# Designing a minibinder against sporulation protein YqfC

A phenylalanine sits three residues from the end of the target, an aromatic side chain in a region of mixed strands, helices and loops. The target is sporulation protein YqfC from an unclassified Desulfotomaculum, or possibly one domain of it. Every structure and outcome here is a computer prediction, untested by experiment.

Target sequence: MVRAVDFQKKLKQQISDLLDLPGDVMMDLPRIIMLGSAQMVIENHRGITKYNSEEISISISGGEIVIKGSDLKLRNVLPEEIYVEGGIKSLAFEK

Starting binder, 65 residues: SDPFRVLTIFIDFEKKKAVIIPAEPLEGPGVLYLFQRAIREGEVVTIEELRQIAREYLEKLKKEN

This is the structural model for those sequences.
Amino acid sequence: MVRAVDFQKKLKQQISDLLDLPGDVMMDLPRIIMLGSAQMVIENHRGITKYNSEEISISISGGEIVIKGSDLKLRNVLPEEIYVEGGIKSLAFEK
Amino acid sequence: SDPFRVLTIFIDFEKKKAVIIPAEPLEGPGVLYLFQRAIREGEVVTIEELRQIAREYLEKLKKEN
């Protein structure tokens, strides 16, 4: 959607200002998109370091995202995004 | 419908901050008034806690408008 893309550019700049980062660096920040309570997309990841039905660890710039839950599954693992499904309970941020 | 169906979270480990953006942040710069949350190494954040933060923010916007 062209309007959505323009809005995302403005949003990126505003978030970049809040985080005190240049806009191009902000595009490379890890991003978590939660879809309801059972779906999650992780973008700008550096790969999966652990995967089982109760825990998924994903490497990112500066550390790891640890996802805990039940019946966790990876649906799509693409270079730019990981799609997680299941009973997602918590996130932890580790270095 | 649930206005918190989609949350976008930007994470900066070097600055130990996250910016949380609720499902449909289509109201112009209103996203700048969304939650900055400090994150610490080893900190566990539940999904319900993230949703509660988003709910509280939207409720504050309704009161102020």
């Amino acid at each position: 959607m062209v309007r959505a893309v323009d809005f995302q550019k403005k949003l990126k700049q505003q978030i970049s200002d809040l985080l005190d980062l240049p806009g191009d660096v902000m595009m490379d920040l890890p991003r978590i998109i939660m879809l309801g309570s059972a779906q999650m997309v992780i973008e700008n990841h550096r790969g999966i370091t652990k995967y089982n039905s109760e825990e998924i660890s994903i490497s990112i710039s500066g550390g790891e995202i640890v996802i805990k839950g039940s019946d966790l599954k990876l649906r799509n693992v693409l270079p730019e995004e990981i799609y997680v499904e299941g009973g997602i309970k918590s996130l932890a941020f580790e270095k | 419908s649930d206005p918190f169906r989609v949350l976008t979270i930007f994470i900066d480990f070097e600055k130990k901050k996250a910016v949380i953006i609720p499902a449909e942040p289509l109201e112009g710069p209103g996203v700048l008034y969304l939650f900055q949350r400090a994150i610490r190494e080893g900190e566990v954040v539940t999904i319900e806690e993230l949703r509660q933060i988003a709910r509280e923010y939207l409720e504050k916007l309704k009161k102020e408008n």

Each candidate adds substitutions to the baseline, the best binder so far, and is compared with it. The starting binder has no reliably modelled position on the target.

1. With aspartate in place of Arg5 and alanine in place of Leu32, two loop residues without dependable contacts, is the binder predicted to out-bind the baseline? No, it ties. Its placement stays uncertain, and the baseline stands.

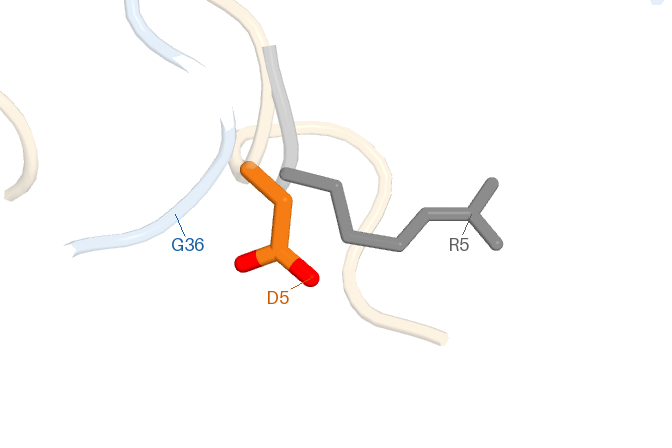
Aspartate in place of Arg5 near target Gly36, with the old side chain gray, the new one orange and the target blue. Only one of the repeated predictions is pictured each time, with dashes for its possible hydrogen bonds; the text goes by what most predictions agree on, which may be fewer bonds.

2. How does phenylalanine in place of Ile39, another loop residue with no established partner, change predicted binding? It leaves it about as is. The ring brings no settled binding mode and is not kept.

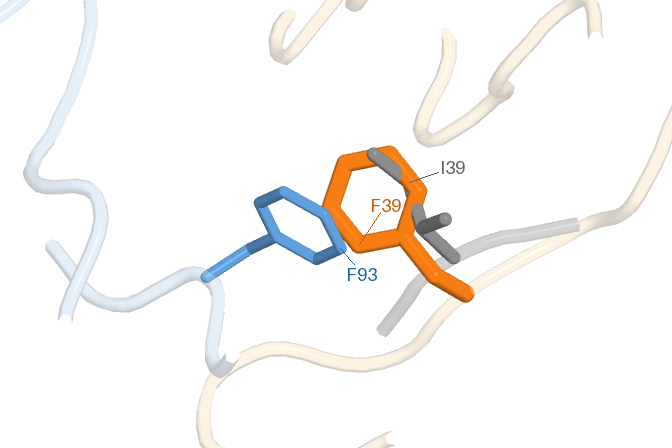
Phenylalanine in place of Ile39, with target Phe93.

3. Do methionine in place of Leu7, in the first strand, and lysine in place of loop residue Leu26 improve predicted binding? Neither leucine has a trustworthy contact. The answer is no, the pair is roughly neutral, and the arrangement remains unresolved.

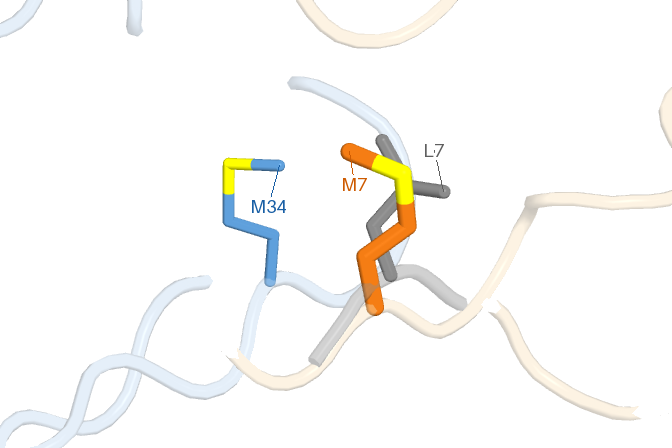
Methionine in place of Leu7, with target Met34.

4. Might valine in place of first-strand Ile11 and glycine in place of loop residue Glu41, both without known partners, make a weaker binder? Not weaker, just equivalent in the prediction. There is still no interface to interpret, and the starting binder remains the baseline.

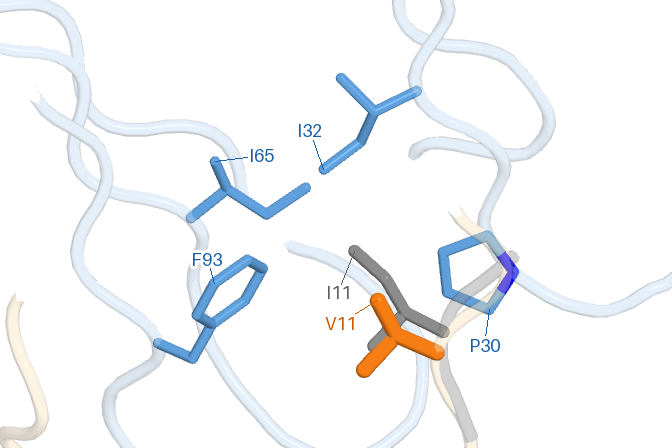
Valine in place of Ile11, with target Pro30, Ile32, Ile65 and Phe93.

5. How do tyrosine in place of first-strand Phe10 and isoleucine in place of loop residue Val45 rate, given that neither old residue has a defined contact? Beneficial to predicted binding, most likely, and both enter the baseline. A credible complex appears. Tyr10 lies against target Ile15, Met26, Leu29 and Arg31, while Ile45 pairs its backbone with target Leu91 and leans on target Phe93. The hydroxyl may suit a partly polar patch and the extra carbon may extend hydrophobic contact, but their effects cannot be separated.

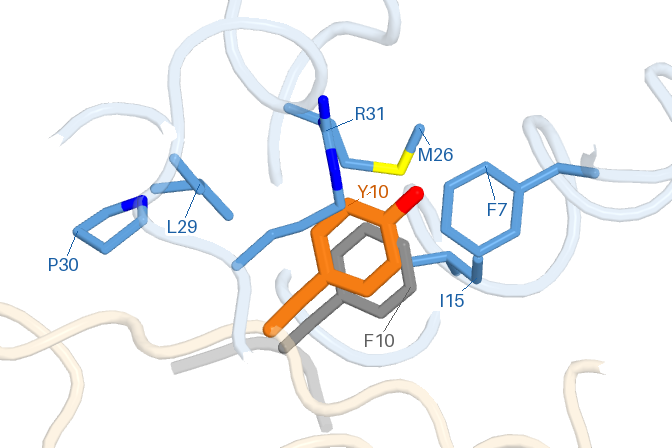
Tyrosine in place of Phe10, with target Ile15, Met26, Leu29 and Arg31.

6. Would methionine in place of Phe13, whose ring reaches from a loop to target Ile60, Gly62, Gly63 and Phe93, give a stronger or weaker candidate? Stronger, the prediction suggests, and it is carried forward. Met13 keeps these partners except Gly63. A flexible nonpolar chain probably fits this recess more comfortably than a rigid ring.

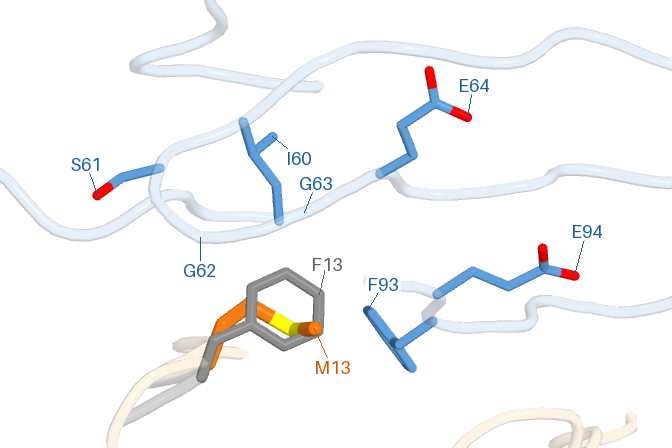
Methionine in place of Phe13, with target Ile60, Gly62, Gly63 and Phe93.

7. Can asparagine in place of Asp12 and arginine in place of Ile45 beat the baseline? First-strand Asp12 touches target Leu29, and Ile45 meets target Leu91 and Phe93. The candidate falls short in predicted binding. Asn12 hydrogen-bonds to the backbone of target Leu19, and Arg45 keeps the backbone pairing but leaves Phe93. Binder Ile9 and Lys15 also lose packing. Charge at a hydrophobic spot is a plausible cause, though not an isolated one.

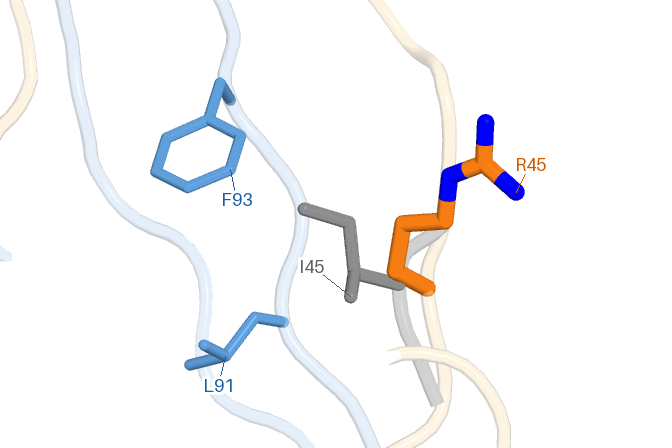
Arginine in place of Ile45, with target Leu91 and Phe93.

8. What do valine in place of Ile11 and alanine in place of Gln36 do to binding? Ile11 pairs with the backbone of target Pro30 and touches target Ile32 and Phe93, while third-strand Gln36 grazes target Leu18. Predicted binding is about unchanged, so the baseline stays. Val11 gives up Ile32, Ala36 settles against Leu18, and binder Ile45 slips off Phe93. Gains and losses may offset each other.

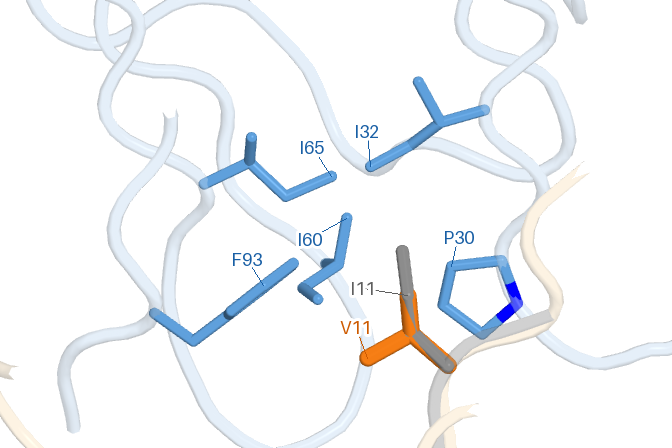
Valine in place of Ile11, with target Pro30, Ile32 and Phe93.

9. Do aspartate in place of Arg5 and glutamate in place of Val44 improve binding? Arg5 pairs its backbone with target Gly36, and loop residue Val44 skims target Ser90, Leu91 and Ala92. No, the prediction is roughly neutral, and neither is kept. Asp5 retains the pairing and Glu44 hydrogen-bonds to Ser90, but binder Arg51 loses its bond to target Ser37, perhaps cancelling the gain.

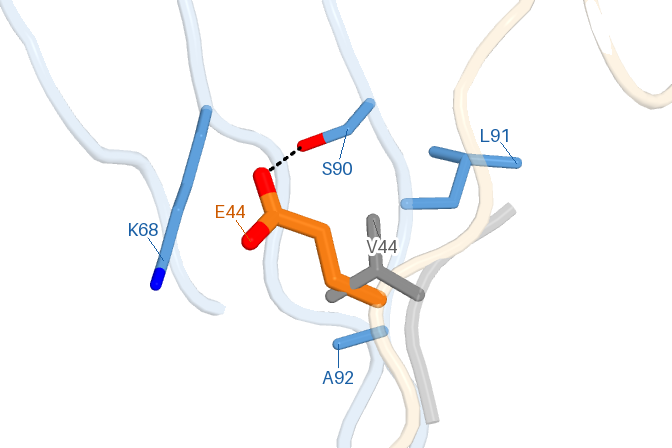
Glutamate in place of Val44, with target Ser90, Leu91 and Ala92.

10. Could proline in place of Gly30 and glutamate in place of Gln36 weaken the binder? Gly30, in a loop, has no lasting partner, and Gln36 only brushes target Leu18. Predicted binding is stronger, in fact, and both join the baseline. Binder Pro30 rests on target Phe7, while Glu36 remains marginal. Proline can stiffen a loop and stack against an aromatic ring, which may explain the gain, although it is not tested alone.

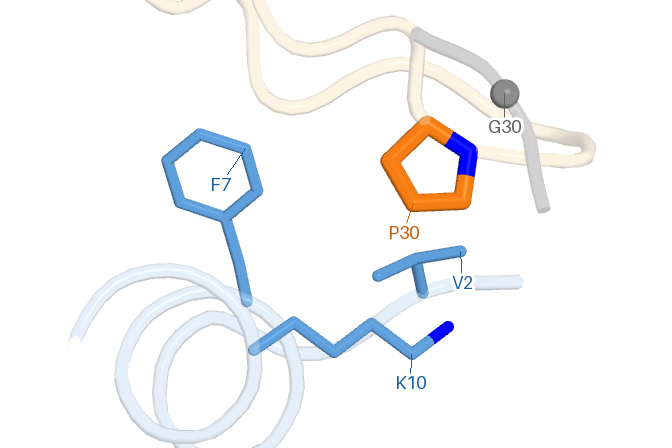
Proline in place of Gly30, with target Val2, Phe7 and Lys10.

11. How do histidine in place of Glu27 and aspartate in place of Ile39 rate? Of these loop residues, Glu27 has no regular partner and Ile39 touches target Phe93. Harmful to predicted binding, most likely, so both are dropped. Neither new side chain holds a contact, and binder Ile47 and Leu50 come away from target Ser37 and Met34. A carboxylate is probably a poor substitute for nonpolar cover on Phe93.

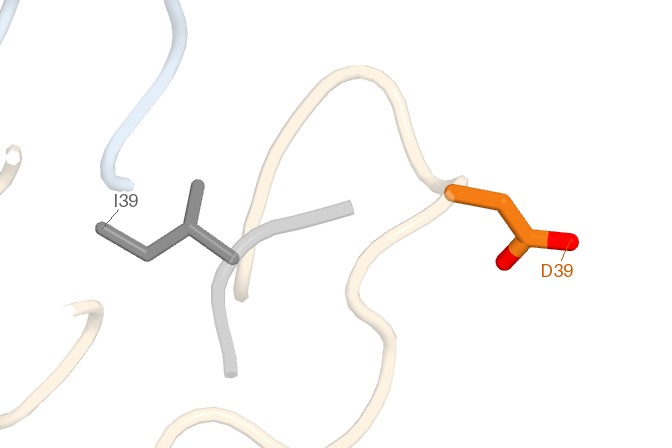
Aspartate in place of Ile39, with the old binder laid onto the new pose and no target residue near enough to draw.

12. Would valine in place of Ile21 and tryptophan in place of Pro30 make a stronger or weaker candidate? Second-strand Ile21 lies on target Leu11 and Ile15, and binder Pro30 on target Phe7. Weaker, the prediction suggests, and the baseline holds. Both new residues keep those partners, so the contacts say little about why. Less bulk at 21 or a looser loop at 30 could contribute.

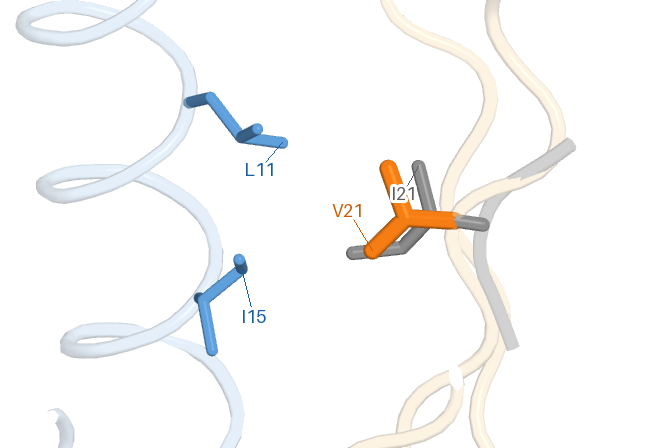
Valine in place of Ile21, with target Leu11 and Ile15.

13. Can arginine in place of Leu7 and alanine in place of Leu34 out-bind the baseline? Leu7 meets target Met34 through both backbone and side chain, and loop residue Leu34 touches target Gln14. No, the candidate is predicted to fall short. Arg7 keeps only the backbone pairing, Ala34 trades packing for a backbone hydrogen bond to Gln14, and binder Arg5 lets go of target Gly36. Lost nonpolar contact at either position may be responsible.

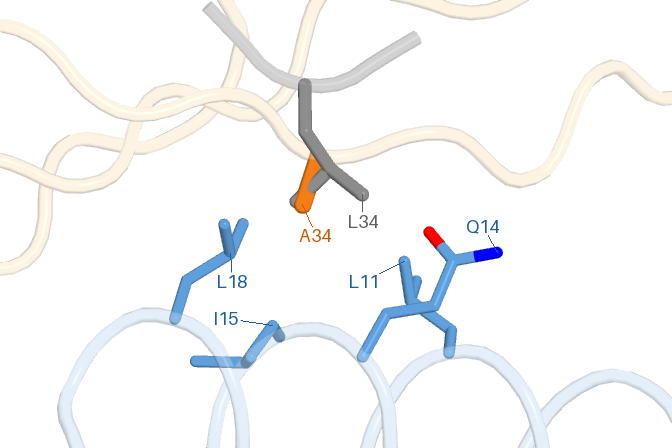
Alanine in place of Leu34, with target Leu11, Gln14, Ile15 and Leu18.

14. How do glutamate in place of Pro3 and leucine in place of Glu43 change binding? Both sit in loops, Pro3 without a consistent partner and Glu43 just reaching target Leu91, Ala92 and Phe93. They erode predicted binding severely and are discarded. The new residues are equally peripheral, and only the contact of binder Ile47 with target Ser37 disappears, too little to explain such a drop.

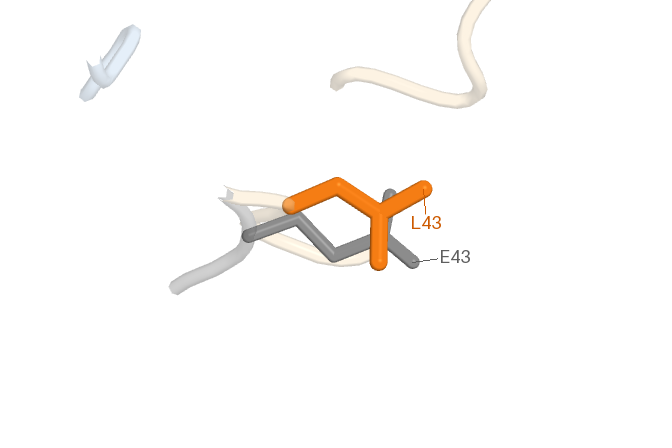
Leucine in place of Glu43, with no target residue near enough to draw.

15. Does leucine in place of Ile45, which pairs with target Leu91 and leans on target Phe93, improve binding? No, it makes predicted binding far worse. Leu45 keeps the backbone pairing but loses Phe93, as arginine does. Isoleucine branches next to the backbone, which may favor an extended conformation and aim the side chain at the ring. Candidate 8 loses this contact and still ties, so the contact alone cannot account for the drop.

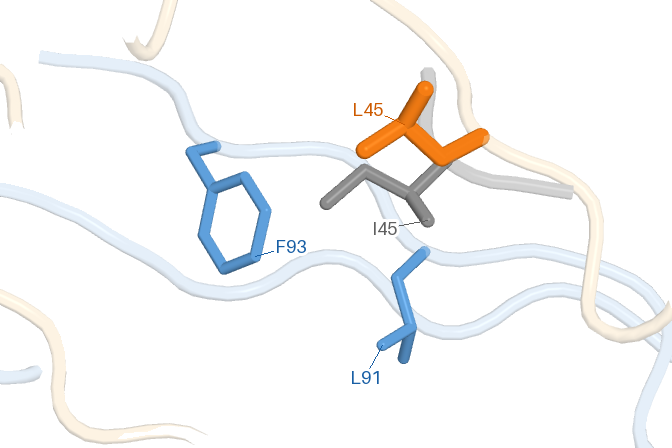
Leucine in place of Ile45, with target Leu91 and Phe93.

16. Might arginine in place of Met13 and arginine in place of Thr46 make a weaker binder? Met13 nestles among target Ile60, Gly62 and Phe93, while loop residue Thr46 brushes target Lys89 and Ser90. Yes, a weaker binder is predicted, and the baseline stays. Arg13 only skims target Ser61 and Gly62, and Arg46 remains marginal. The nonpolar recess probably disfavors charge, and Arg46 may also be repelled by Lys89.

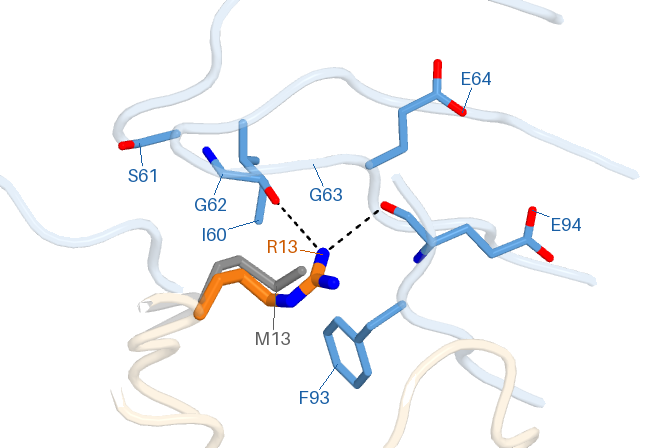
Arginine in place of Met13, with target Ile60, Ser61, Gly62 and Phe93.

17. How do valine in place of Ile11 and asparagine in place of Asp12 rate together? Ile11 touches target Pro30, Arg31, Ile32 and Phe93, and Asp12 touches target Leu29. Beneficial to predicted binding, most likely, and both are adopted. Val11 keeps the backbone pairing with target Pro30 and the Phe93 contact. Asn12 hydrogen-bonds to the backbone of target Leu19, and binder Asp2 gains bonds to target Ser37. An amide can donate a hydrogen bond where a carboxylate cannot, which may help. Each substitution appears earlier in other company without a gain, so neither earns sole credit.

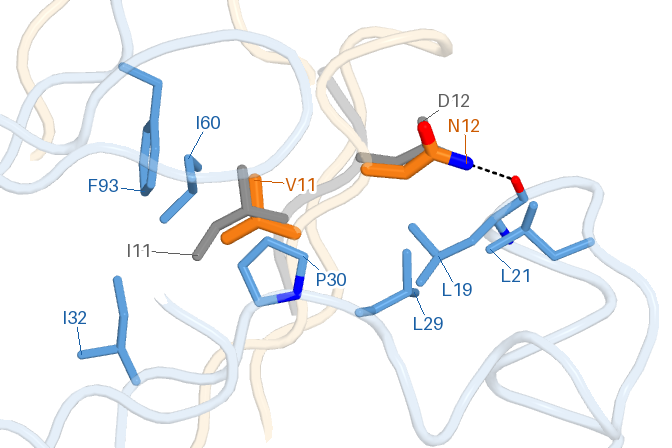
Valine in place of Ile11 and asparagine in place of Asp12, with target Leu19, Leu29, Pro30 and Phe93.

18. Would aspartate in place of Arg5, whose backbone pairs with target Gly36, give a stronger or weaker candidate on its own? Weaker, the prediction suggests, so Arg5 stays. The pairing survives, but the salt bridge to target Asp20 passes from binder Lys17 to Lys15, and binder Lys16 nears the like-charged target Lys95. The cause may be indirect and depend on context, since candidates 1 and 9 carry this substitution and tie.

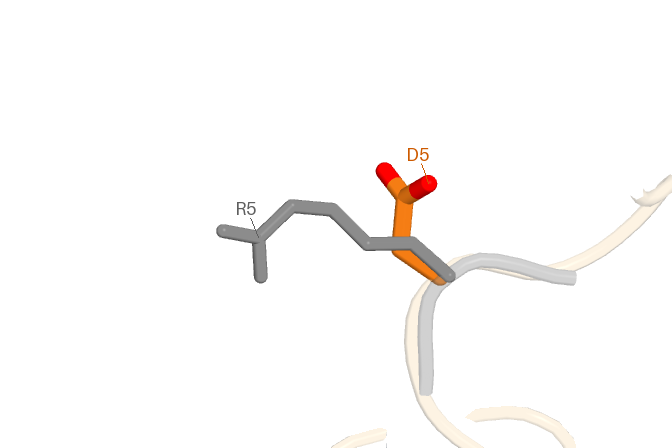
Aspartate in place of Arg5, with no target residue near enough to draw.

The best design is candidate 17, with a confidently modelled interface and far better predicted binding than the start. It carries Tyr10, Val11, Asn12, Met13, Pro30, Glu36 and Ile45.

Final binder: SDPFRVLTIYVNMEKKKAVIIPAEPLEGPPVLYLFERAIREGEVITIEELRQIAREYLEKLKKEN

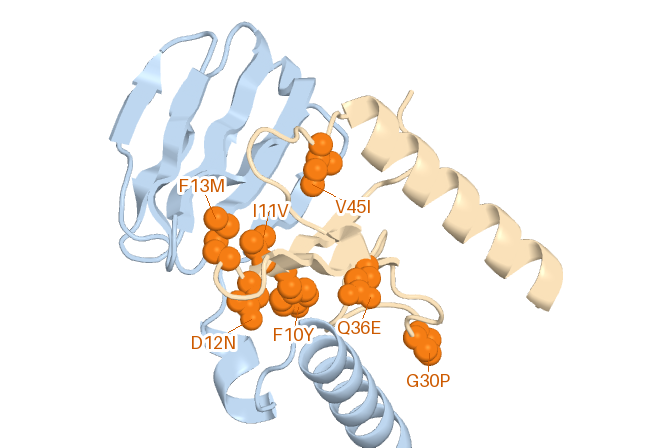
The whole final complex, with the target pale blue, the binder pale orange and side chains that differ from the start as orange spheres.

The predictions favor a binder that pairs backbones with the target along two stretches. Binder residues 5, 7, 9 and 11 meet target Gly36, Met34, Ile32 and Pro30, while binder residues 45 and 47 meet target Leu91 and Lys89.

They also favor nonpolar side chains around target Phe93: methionine at binder position 13, isoleucine at 39, valine or isoleucine at 11, and specifically isoleucine at 45. Binder Leu7 covers target Met34, and Tyr10, Val19, Ile21, Pro30 and Leu34 cover the helical surface from target Phe7 to Leu19. Polar groups fit at the margins, with binder Asn12 at the backbone of target Leu19, Lys17 at target Asp20, and Asp2 and Arg51 at target Ser37.

The predictions most clearly disfavor leucine at binder position 45 and, in the final setting, aspartate at 5. Evidence from paired substitutions also argues against charge at 7, 13, 39 or 45, against trimming 21 or 34, against tryptophan at 30, and against combining glutamate at 3 with leucine at 43.